# Mutational analysis of a minibinder against a Streptomyces DUF4304 domain-containing protein

The target is a DUF4304 domain-containing protein from Streptomyces.

Target sequence: MFAQLAPFCEPAFLAVYRGFLRNALIGVLMEAEFTPEASDGVDCDFVRAYNGFSQFWFVSLQFTHPGLDACGNRAFWSAALPSGVTFLNDLNDVLSCYKEALDGTDFAGSRLYRISMREGIPYQAVARRTLAGGLAARDRLLALAADDQHPHVERYAAGYVYFHLRCRRYRWNDIYPGLTPTDT

Starting minibinder sequence: MPDLDGMTPEELGEEILSRLRGDAESFPEAVTPFVAAVKAHMALIHAALNGEIDDDDQELIDDFASYA

Predicted starting complex, target first:
Amino acid sequence: MFAQLAPFCEPAFLAVYRGFLRNALIGVLMEAEFTPEASDGVDCDFVRAYNGFSQFWFVSLQFTHPGLDACGNRAFWSAALPSGVTFLNDLNDVLSCYKEALDGTDFAGSRLYRISMREGIPYQAVARRTLAGGLAARDRLLALAADDQHPHVERYAAGYVYFHLRCRRYRWNDIYPGLTPTDT
Amino acid sequence: MPDLDGMTPEELGEEILSRLRGDAESFPEAVTPFVAAVKAHMALIHAALNGEIDDDDQELIDDFASYA
Repeated sequence: MFAQLAPFCEPAFLAVYRGFLRNALIGVLMEAEFTPEASDGVDCDFVRAYNGFSQFWFVSLQFTHPGLDACGNRAFWSAALPSGVTFLNDLNDVLSCYKEALDGTDFAGSRLYRISMREGIPYQAVARRTLAGGLAARDRLLALAADDQHPHVERYAAGYVYFHLRCRRYRWNDIYPGLTPTDT
Repeated sequence: MPDLDGMTPEELGEEILSRLRGDAESFPEAVTPFVAAVKAHMALIHAALNGEIDDDDQELIDDFASYA
């Protein structure tokens, strides 16, 4: 299958893939170099756009439908990338809340906690706002989709949420046993 | 334990889940094509790079995969 996909990947698009991977590596390095002493001055929103690998992962949407091919749909992809990255990051931050609340080290390092401390508002208020922001980004992403693209973008976004709810790592089946884990 | 202003982790999780439960139950089949798309993406990157990912890059990729 994967050798069959390589002929459909133009060299310019490969350069974009490598660029997104390098952005993610830079984001991880930025996070590692920011000490606790500098944490109040760190723009955790800027770092989050890089260290989450979301630019890199969002491109996988093109494999859901031929009409979402990145080379043939450059206008869509240029407009969609910011909303797609926001959706993936905000939903991952929110979908990580429960497991992180159970582990104080993970909690203290989270973007939502850093925003709470920076703005002086309760963590749960940051989580609610972040969820609303992520769902708004999903709506913007869906609004960019043409009629033939829209069901596939919608299914991709739902699949991302469903994956987290059914992944043992995020522990959602602790709260709702009907969310039977699909994999580890 | 983190201070959630008197809210338990379970109460926070239940609020989040209540807002997203419809997604979890409306498209149960959506996870399969999502996972397939991610696997195709990873394999395409491996093929395109032809082993150009060095050990440091590979370690960071492996670390990221552990968070998924």

All structures here are predicted, and every outcome is computed from them rather than measured.

1. Binder alanine 43, in helix 2, is mutated to threonine. The alanine has no consistent contact with the target. The mutation is predicted to be harmless, but brings no gain, and the starting sequence remains the working design. Thr43 also finds no partner, which probably explains the tolerance. Elsewhere, binder Leu4 loses its backbone hydrogen bond to target Gln124.

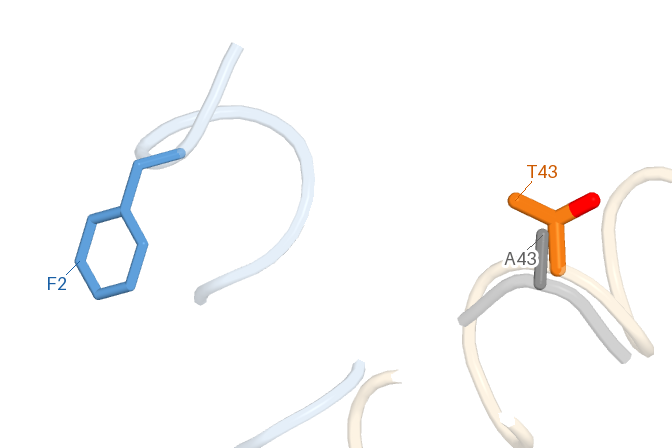
Alanine 43 to threonine near target Phe2, with the old side chain in gray, the new one in orange and the target in blue. Only one of the repeated predictions is pictured each time, with dashes for its possible hydrogen bonds; the discussion ignores those that don't recur across predictions.

2. Binder alanine 37, a helix 2 residue that grazes target Ser60, Phe63 and Thr64, is mutated to phenylalanine. The variant ranks lower than the working design and is set aside. It cannot be placed reliably on the target, possibly because the ring needs more room than this close approach allows.

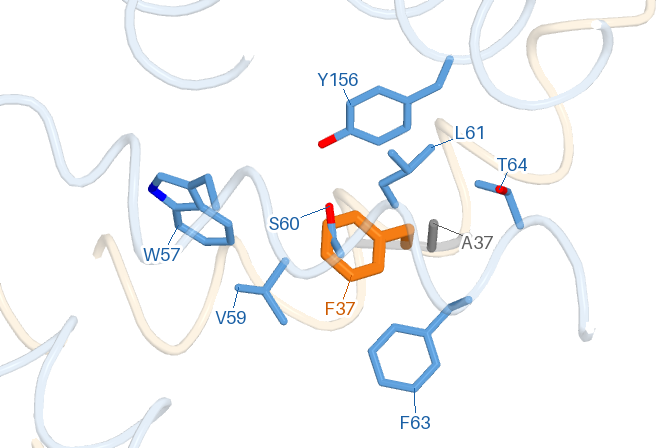
Alanine 37 to phenylalanine, overlaid on the earlier pose near target Trp57, Ser60, Phe63 and Thr64.

3. Binder lysine 39, which lies in helix 2 without a steady target partner, is mutated to tryptophan. The modelled interface improves greatly, and the variant becomes the working design. Trp39 lies against target Trp57, Tyr156, Gly159, Tyr160 and Phe163 and hydrogen-bonds to the Tyr156 backbone. The indole probably anchors the helix by combining a broad nonpolar face with a hydrogen-bond donor. The binder also shifts its pose: its Asp23 and Ala24 gain contact with target Val161, while its Ala30 leaves target Ala158.

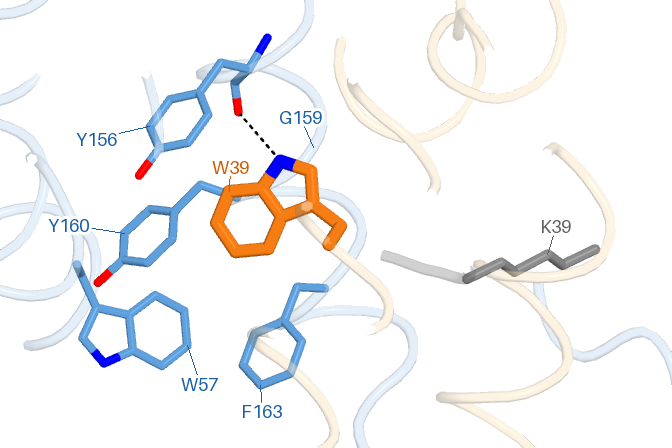
Lysine 39 to tryptophan among target Trp57, Tyr156, Gly159, Tyr160 and Phe163, with the old binder overlaid on the new pose.

4. In helix 3, binder aspartate 63 is mutated to serine. The aspartate hydrogen-bonds to target Tyr162 and forms a salt bridge with target Arg166. The mutation is predicted to be very harmful and is not kept. No dependable binding pose emerges, plausibly because a short, neutral serine cannot replace the carboxylate between these partners.

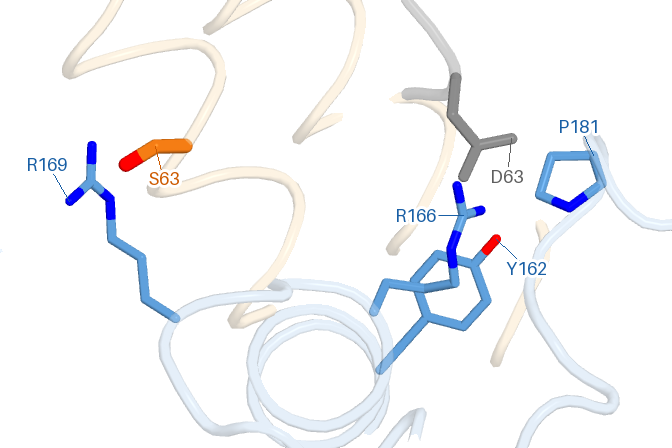
Aspartate 63 to serine, overlaid on the earlier pose near target Tyr162 and Arg166.

5. Binder valine 38, in helix 2, is mutated to leucine. The valine nestles among target Ser60, Phe63, Thr64 and Tyr156. The modelled interaction gets much weaker, so valine stays. Leu38 retains only Tyr156, and binder Trp39 loses its hydrogen bond to that residue's backbone. The longer side chain seems to fit poorly and disturb the neighbouring anchor.

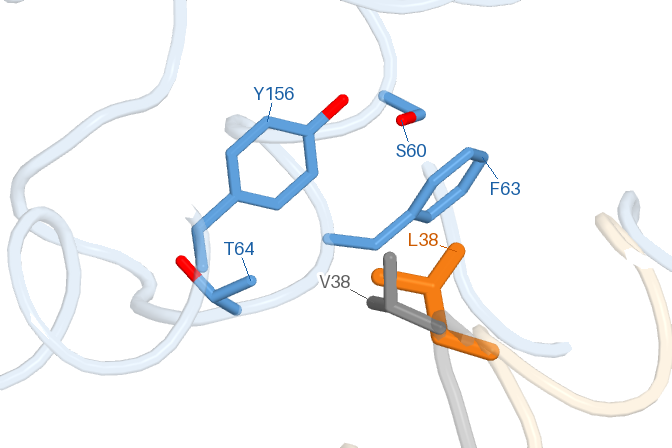
Valine 38 to leucine beside target Ser60, Phe63, Thr64 and Tyr156.

6. In helix 1, binder isoleucine 16, which contacts target Val94, Cys97 and Trp172, is mutated to phenylalanine. The variant ranks about level with the working design and is not adopted. Phe16 keeps Val94 but exchanges the other partners for target Ala127, Arg128 and Leu131. One set of packing contacts apparently compensates for the other.

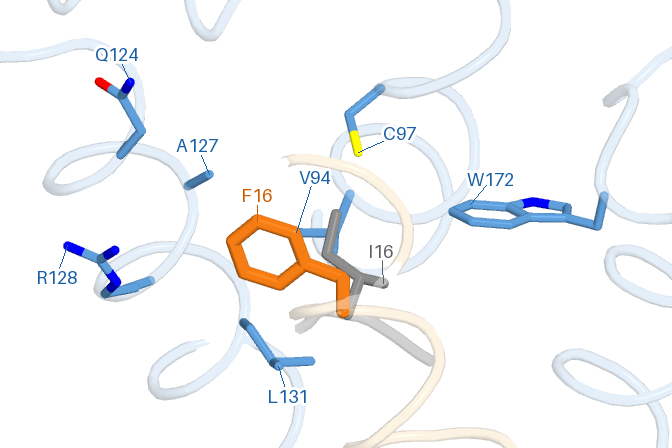
Isoleucine 16 to phenylalanine among target Val94, Cys97, Ala127, Arg128, Leu131 and Trp172.

7. Binder valine 38, seated against target Ser60, Phe63, Thr64 and Tyr156, is mutated to phenylalanine. This is predicted to destabilize the complex severely, and the working design is unchanged. The variant's placement is too uncertain to assign contacts. Together with the leucine result, this suggests that the site has little room for anything larger than valine.

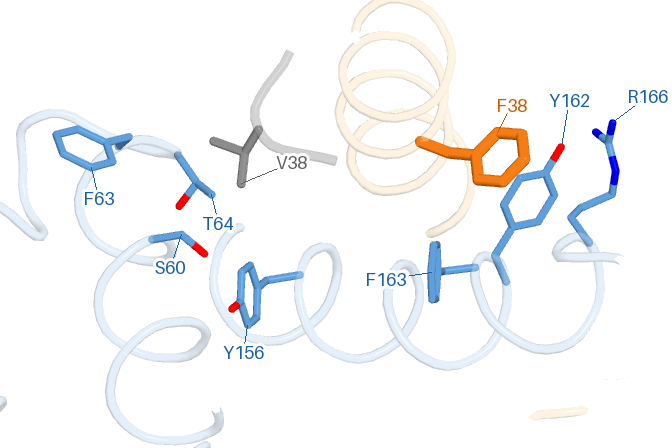
Valine 38 to phenylalanine, overlaid on the earlier pose near target Ser60, Phe63, Thr64 and Tyr156.

8. Binder histidine 46, in helix 2, is mutated to leucine. The histidine touches target Trp57, Phe163 and Tyr170 and hydrogen-bonds to the tyrosine. The modelled interface deteriorates, and histidine is retained. Leu46 still meets Trp57 and Phe163 but loses Tyr170 altogether, while binder Trp39 loses contact with target Trp57. The site probably prefers a ring that can both pack and hydrogen-bond.

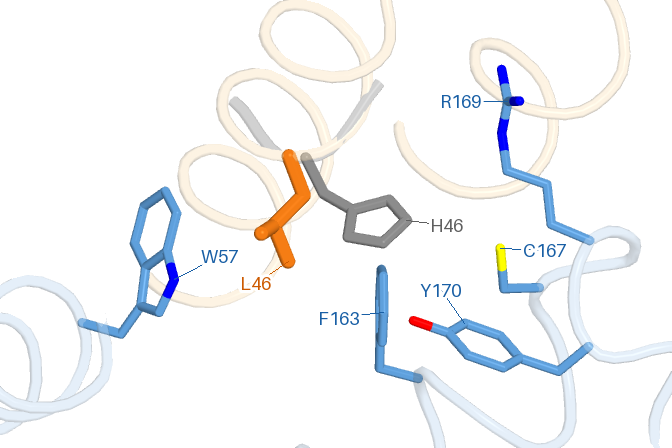
Histidine 46 to leucine beside target Trp57, Phe163 and Tyr170.

9. Binder arginine 21, which rests against target Tyr176 from helix 1, is mutated to aspartate. The variant ranks far lower and is discarded. With no trustworthy pose, the cause is uncertain. Aspartate reverses the charge and lacks the long side chain that may let arginine lie along the aromatic ring.

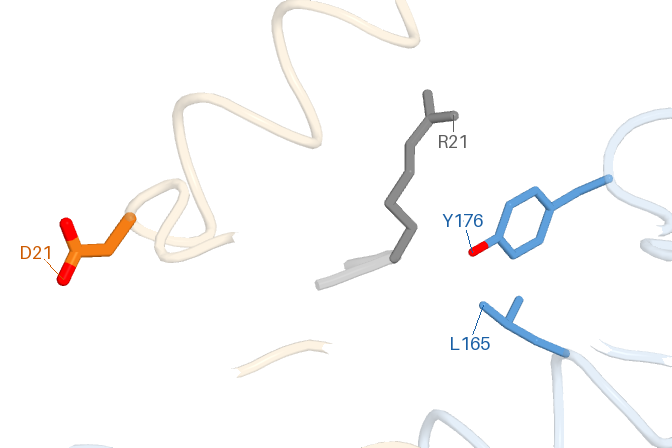
Arginine 21 to aspartate, overlaid on the earlier pose near target Leu165 and Tyr176.

10. In the N-terminal loop, binder leucine 4 is mutated to glutamate. The leucine contacts target Tyr123 and makes a backbone hydrogen bond to target Gln124. The modelled interaction is about as strong as before, and leucine stays. Glu4 only brushes target Pro122 and Gln124, while binder Met7 gains contact with Gln124. The leucine's contacts appear to be minor or easily replaced.

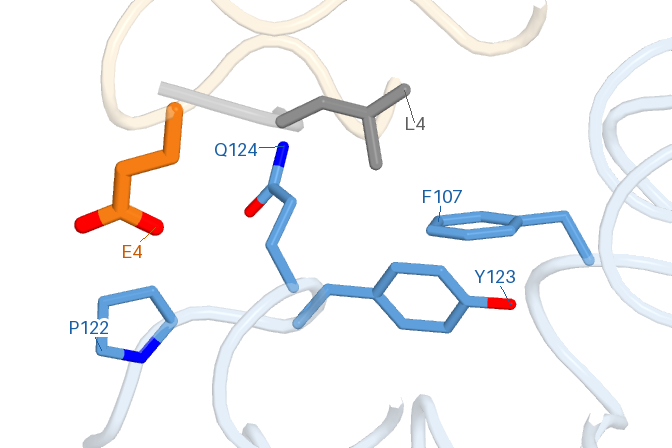
Leucine 4 to glutamate near target Phe107, Pro122, Tyr123 and Gln124.

11. Binder phenylalanine 34, which touches target Thr64 near the start of helix 2, is mutated to proline. The mutation is predicted to be helpful and joins Trp39 in the working design. Pro34 keeps the Thr64 contact, and target Trp57 now meets binder Ile45 instead of Trp39. These contacts do not clearly explain the gain. Proline is often well suited to a helix's first turn and may steady the backbone here.

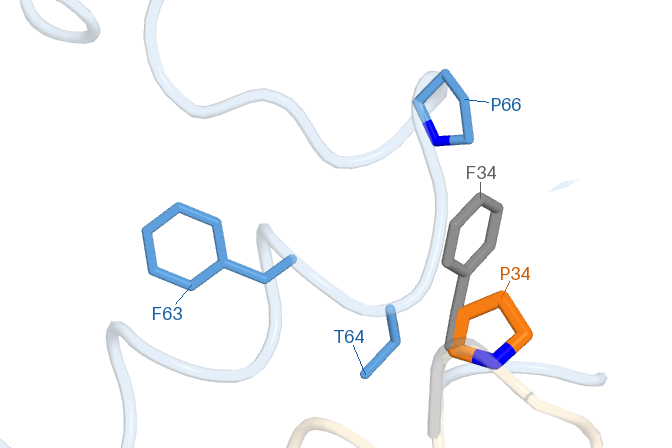
Phenylalanine 34 to proline beside target Phe63, Thr64 and Pro66.

12. In helix 3, binder aspartate 57, which forms a salt bridge with target Arg169, is mutated to glutamate. The variant ranks lower and is not carried forward. Glu57 makes the same salt bridge, so the contacts leave the decline unexplained. The longer, more flexible side chain may be costlier to hold in place.

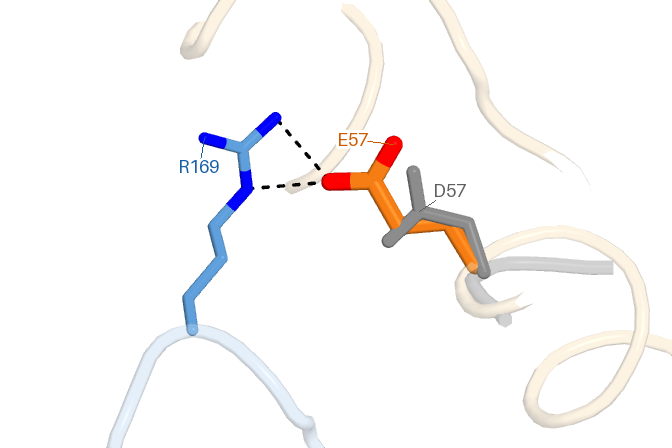
Aspartate 57 to glutamate beside target Arg169.

13. Binder methionine 42, lying against target Trp57 and Ser60 from helix 2, is mutated to tyrosine. The change is predicted to destabilize the complex greatly, and methionine is kept. The model gives no reliable arrangement of the two proteins. A rigid aromatic ring may be unable to fit a space to which flexible methionine adapts.

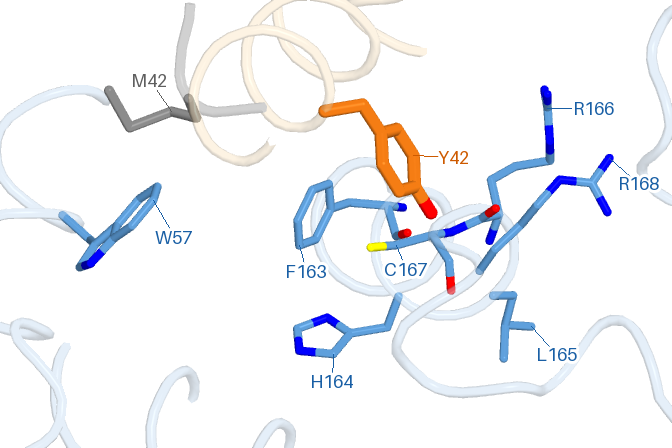
Methionine 42 to tyrosine, overlaid on the earlier pose near target Trp57, Phe163 and Cys167.

14. Binder alanine 43, which in the current pose contacts target Phe163, is mutated to leucine. The modelled interface deteriorates sharply, so alanine remains. Leu43 still touches Phe163, but binder Asp63 loses its packing against target Arg166, suggesting that the added bulk disturbs the fit nearby. Threonine was tolerated here in the starting pose, when the position had no steady target contact.

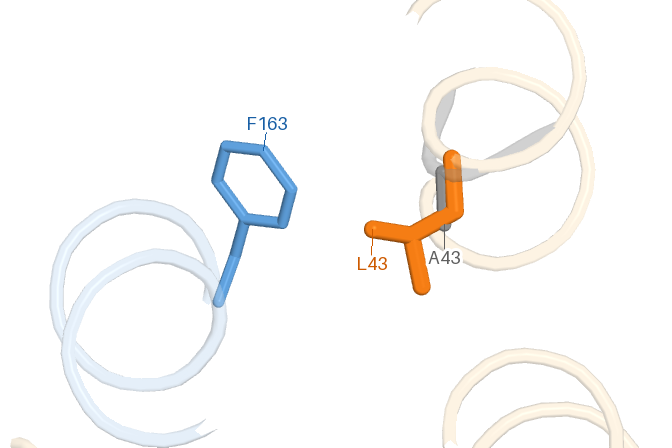
Alanine 43 to leucine beside target Phe163.

15. Binder aspartate 63 is mutated to tyrosine. The aspartate lies against target Tyr162 and Arg166, with a hydrogen bond to the first and a salt bridge to the second. The modelled interaction gets weaker, and the variant is dropped. Tyr63 preserves the packing and hydrogen bond but not the salt bridge, and binder Trp39 loses its hydrogen bond to target Tyr156. Both this and the serine result point to a role for the negative charge, with tyrosine's retained contacts perhaps softening the loss.

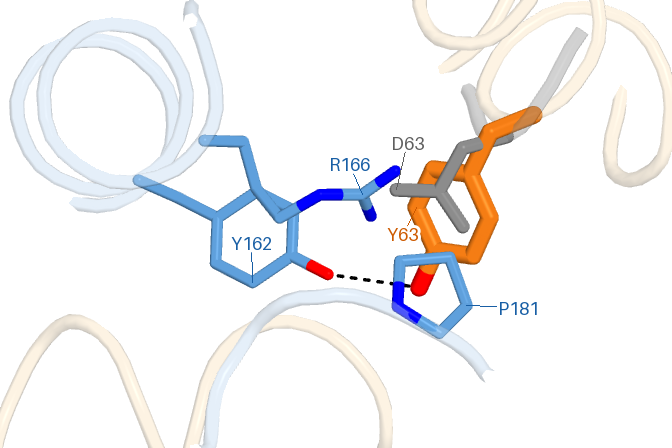
Aspartate 63 to tyrosine near target Tyr162, Arg166 and Pro181.

16. In helix 1, binder phenylalanine 27, which covers target Ala158, Gly159 and Tyr162, is mutated to leucine. The variant ranks much lower, leaving the working design as it is. Leu27 reaches the same residues, but binder Ala24 loses target Tyr162 and Leu165, and binder Glu25 no longer packs against target Tyr176. The flat ring may be needed over the small alanine and glycine to keep this end of the helix seated.

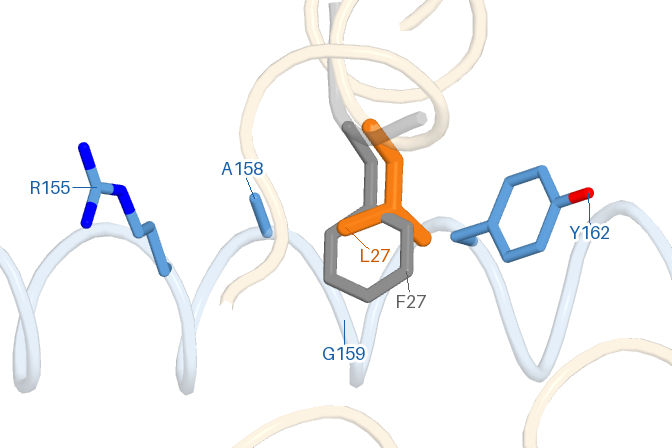
Phenylalanine 27 to leucine near target Arg155, Ala158, Gly159 and Tyr162.

17. Binder histidine 41, in helix 2, is mutated to alanine. The histidine touched target Tyr17, Trp57 and Phe63, among others, in the starting pose but has no lasting contact now. The mutation is predicted to be harmless, though it is not adopted. Ala41 likewise has no partner, consistent with this position having left the interface.

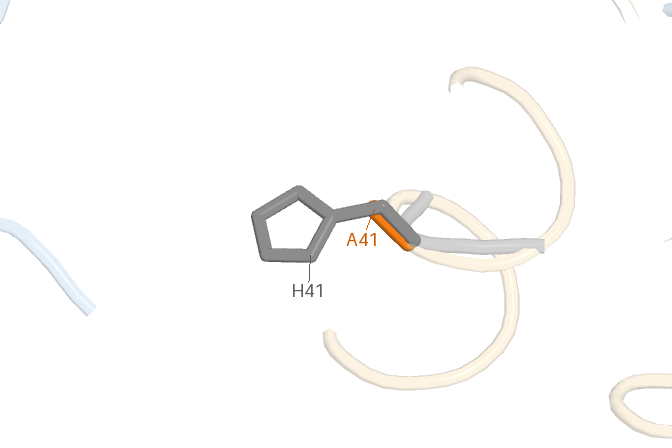
Histidine 41 to alanine, with no target residue close enough to be drawn.

18. Binder aspartate 57, the helix 3 residue paired with target Arg169, is mutated to serine. The ranking is essentially unchanged, and the working design keeps aspartate. Ser57 makes no stable contact, but Arg169 gains a hydrogen bond from binder Asn50 and a salt bridge with binder Glu52. These substitute partners probably offset the lost pairing.

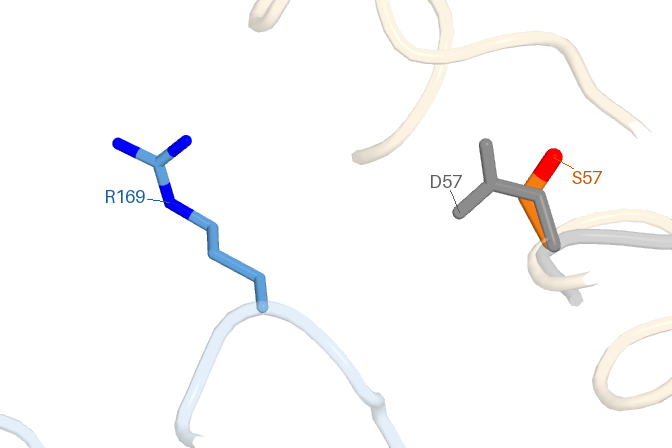
Aspartate 57 to serine near target Arg169.

The best design overall carries two mutations, lysine 39 to tryptophan and phenylalanine 34 to proline. It ranks far higher than the starting design, and its interface is predicted with confidence.

Final minibinder sequence: MPDLDGMTPEELGEEILSRLRGDAESFPEAVTPPVAAVWAHMALIHAALNGEIDDDDQELIDDFASYA

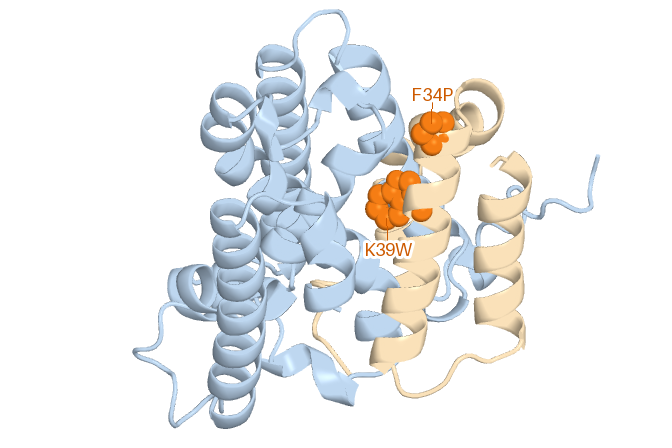
The whole final complex, with the target in pale blue, the binder in pale orange and the mutated binder side chains Pro34 and Trp39 as orange spheres.

The predictions favor a binder that sets aromatic side chains against the target's helical surface from Tyr156 to Phe163. Binder Trp39 supplies packing and a hydrogen bond to the target backbone, and binder Phe27 covers target Ala158 and Gly159, where leucine is a poor substitute. Around the tryptophan, they favor small side chains at binder Val38 and Ala43, a flexible Met42, a His46 that hydrogen-bonds to target Tyr170, and proline near the start of helix 2.

In the model, helix 1 adds nonpolar packing through binder Ile16, Leu17 and Leu20. Of these only position 16 was varied, and it also accepts phenylalanine. Among charged residues, the predictions favor binder Asp63 opposite target Arg166 and Tyr162, and binder Arg21 against target Tyr176. Binder positions 4 and 41 appear more permissive, and position 57 accepts serine but fares worse with glutamate. The changes they disfavor are large side chains at binder positions 38 and 43 (and at 37, tested only in the starting pose), tyrosine at 42, leucine at 27 or 46, aspartate at 21, and loss of the negative charge at 63.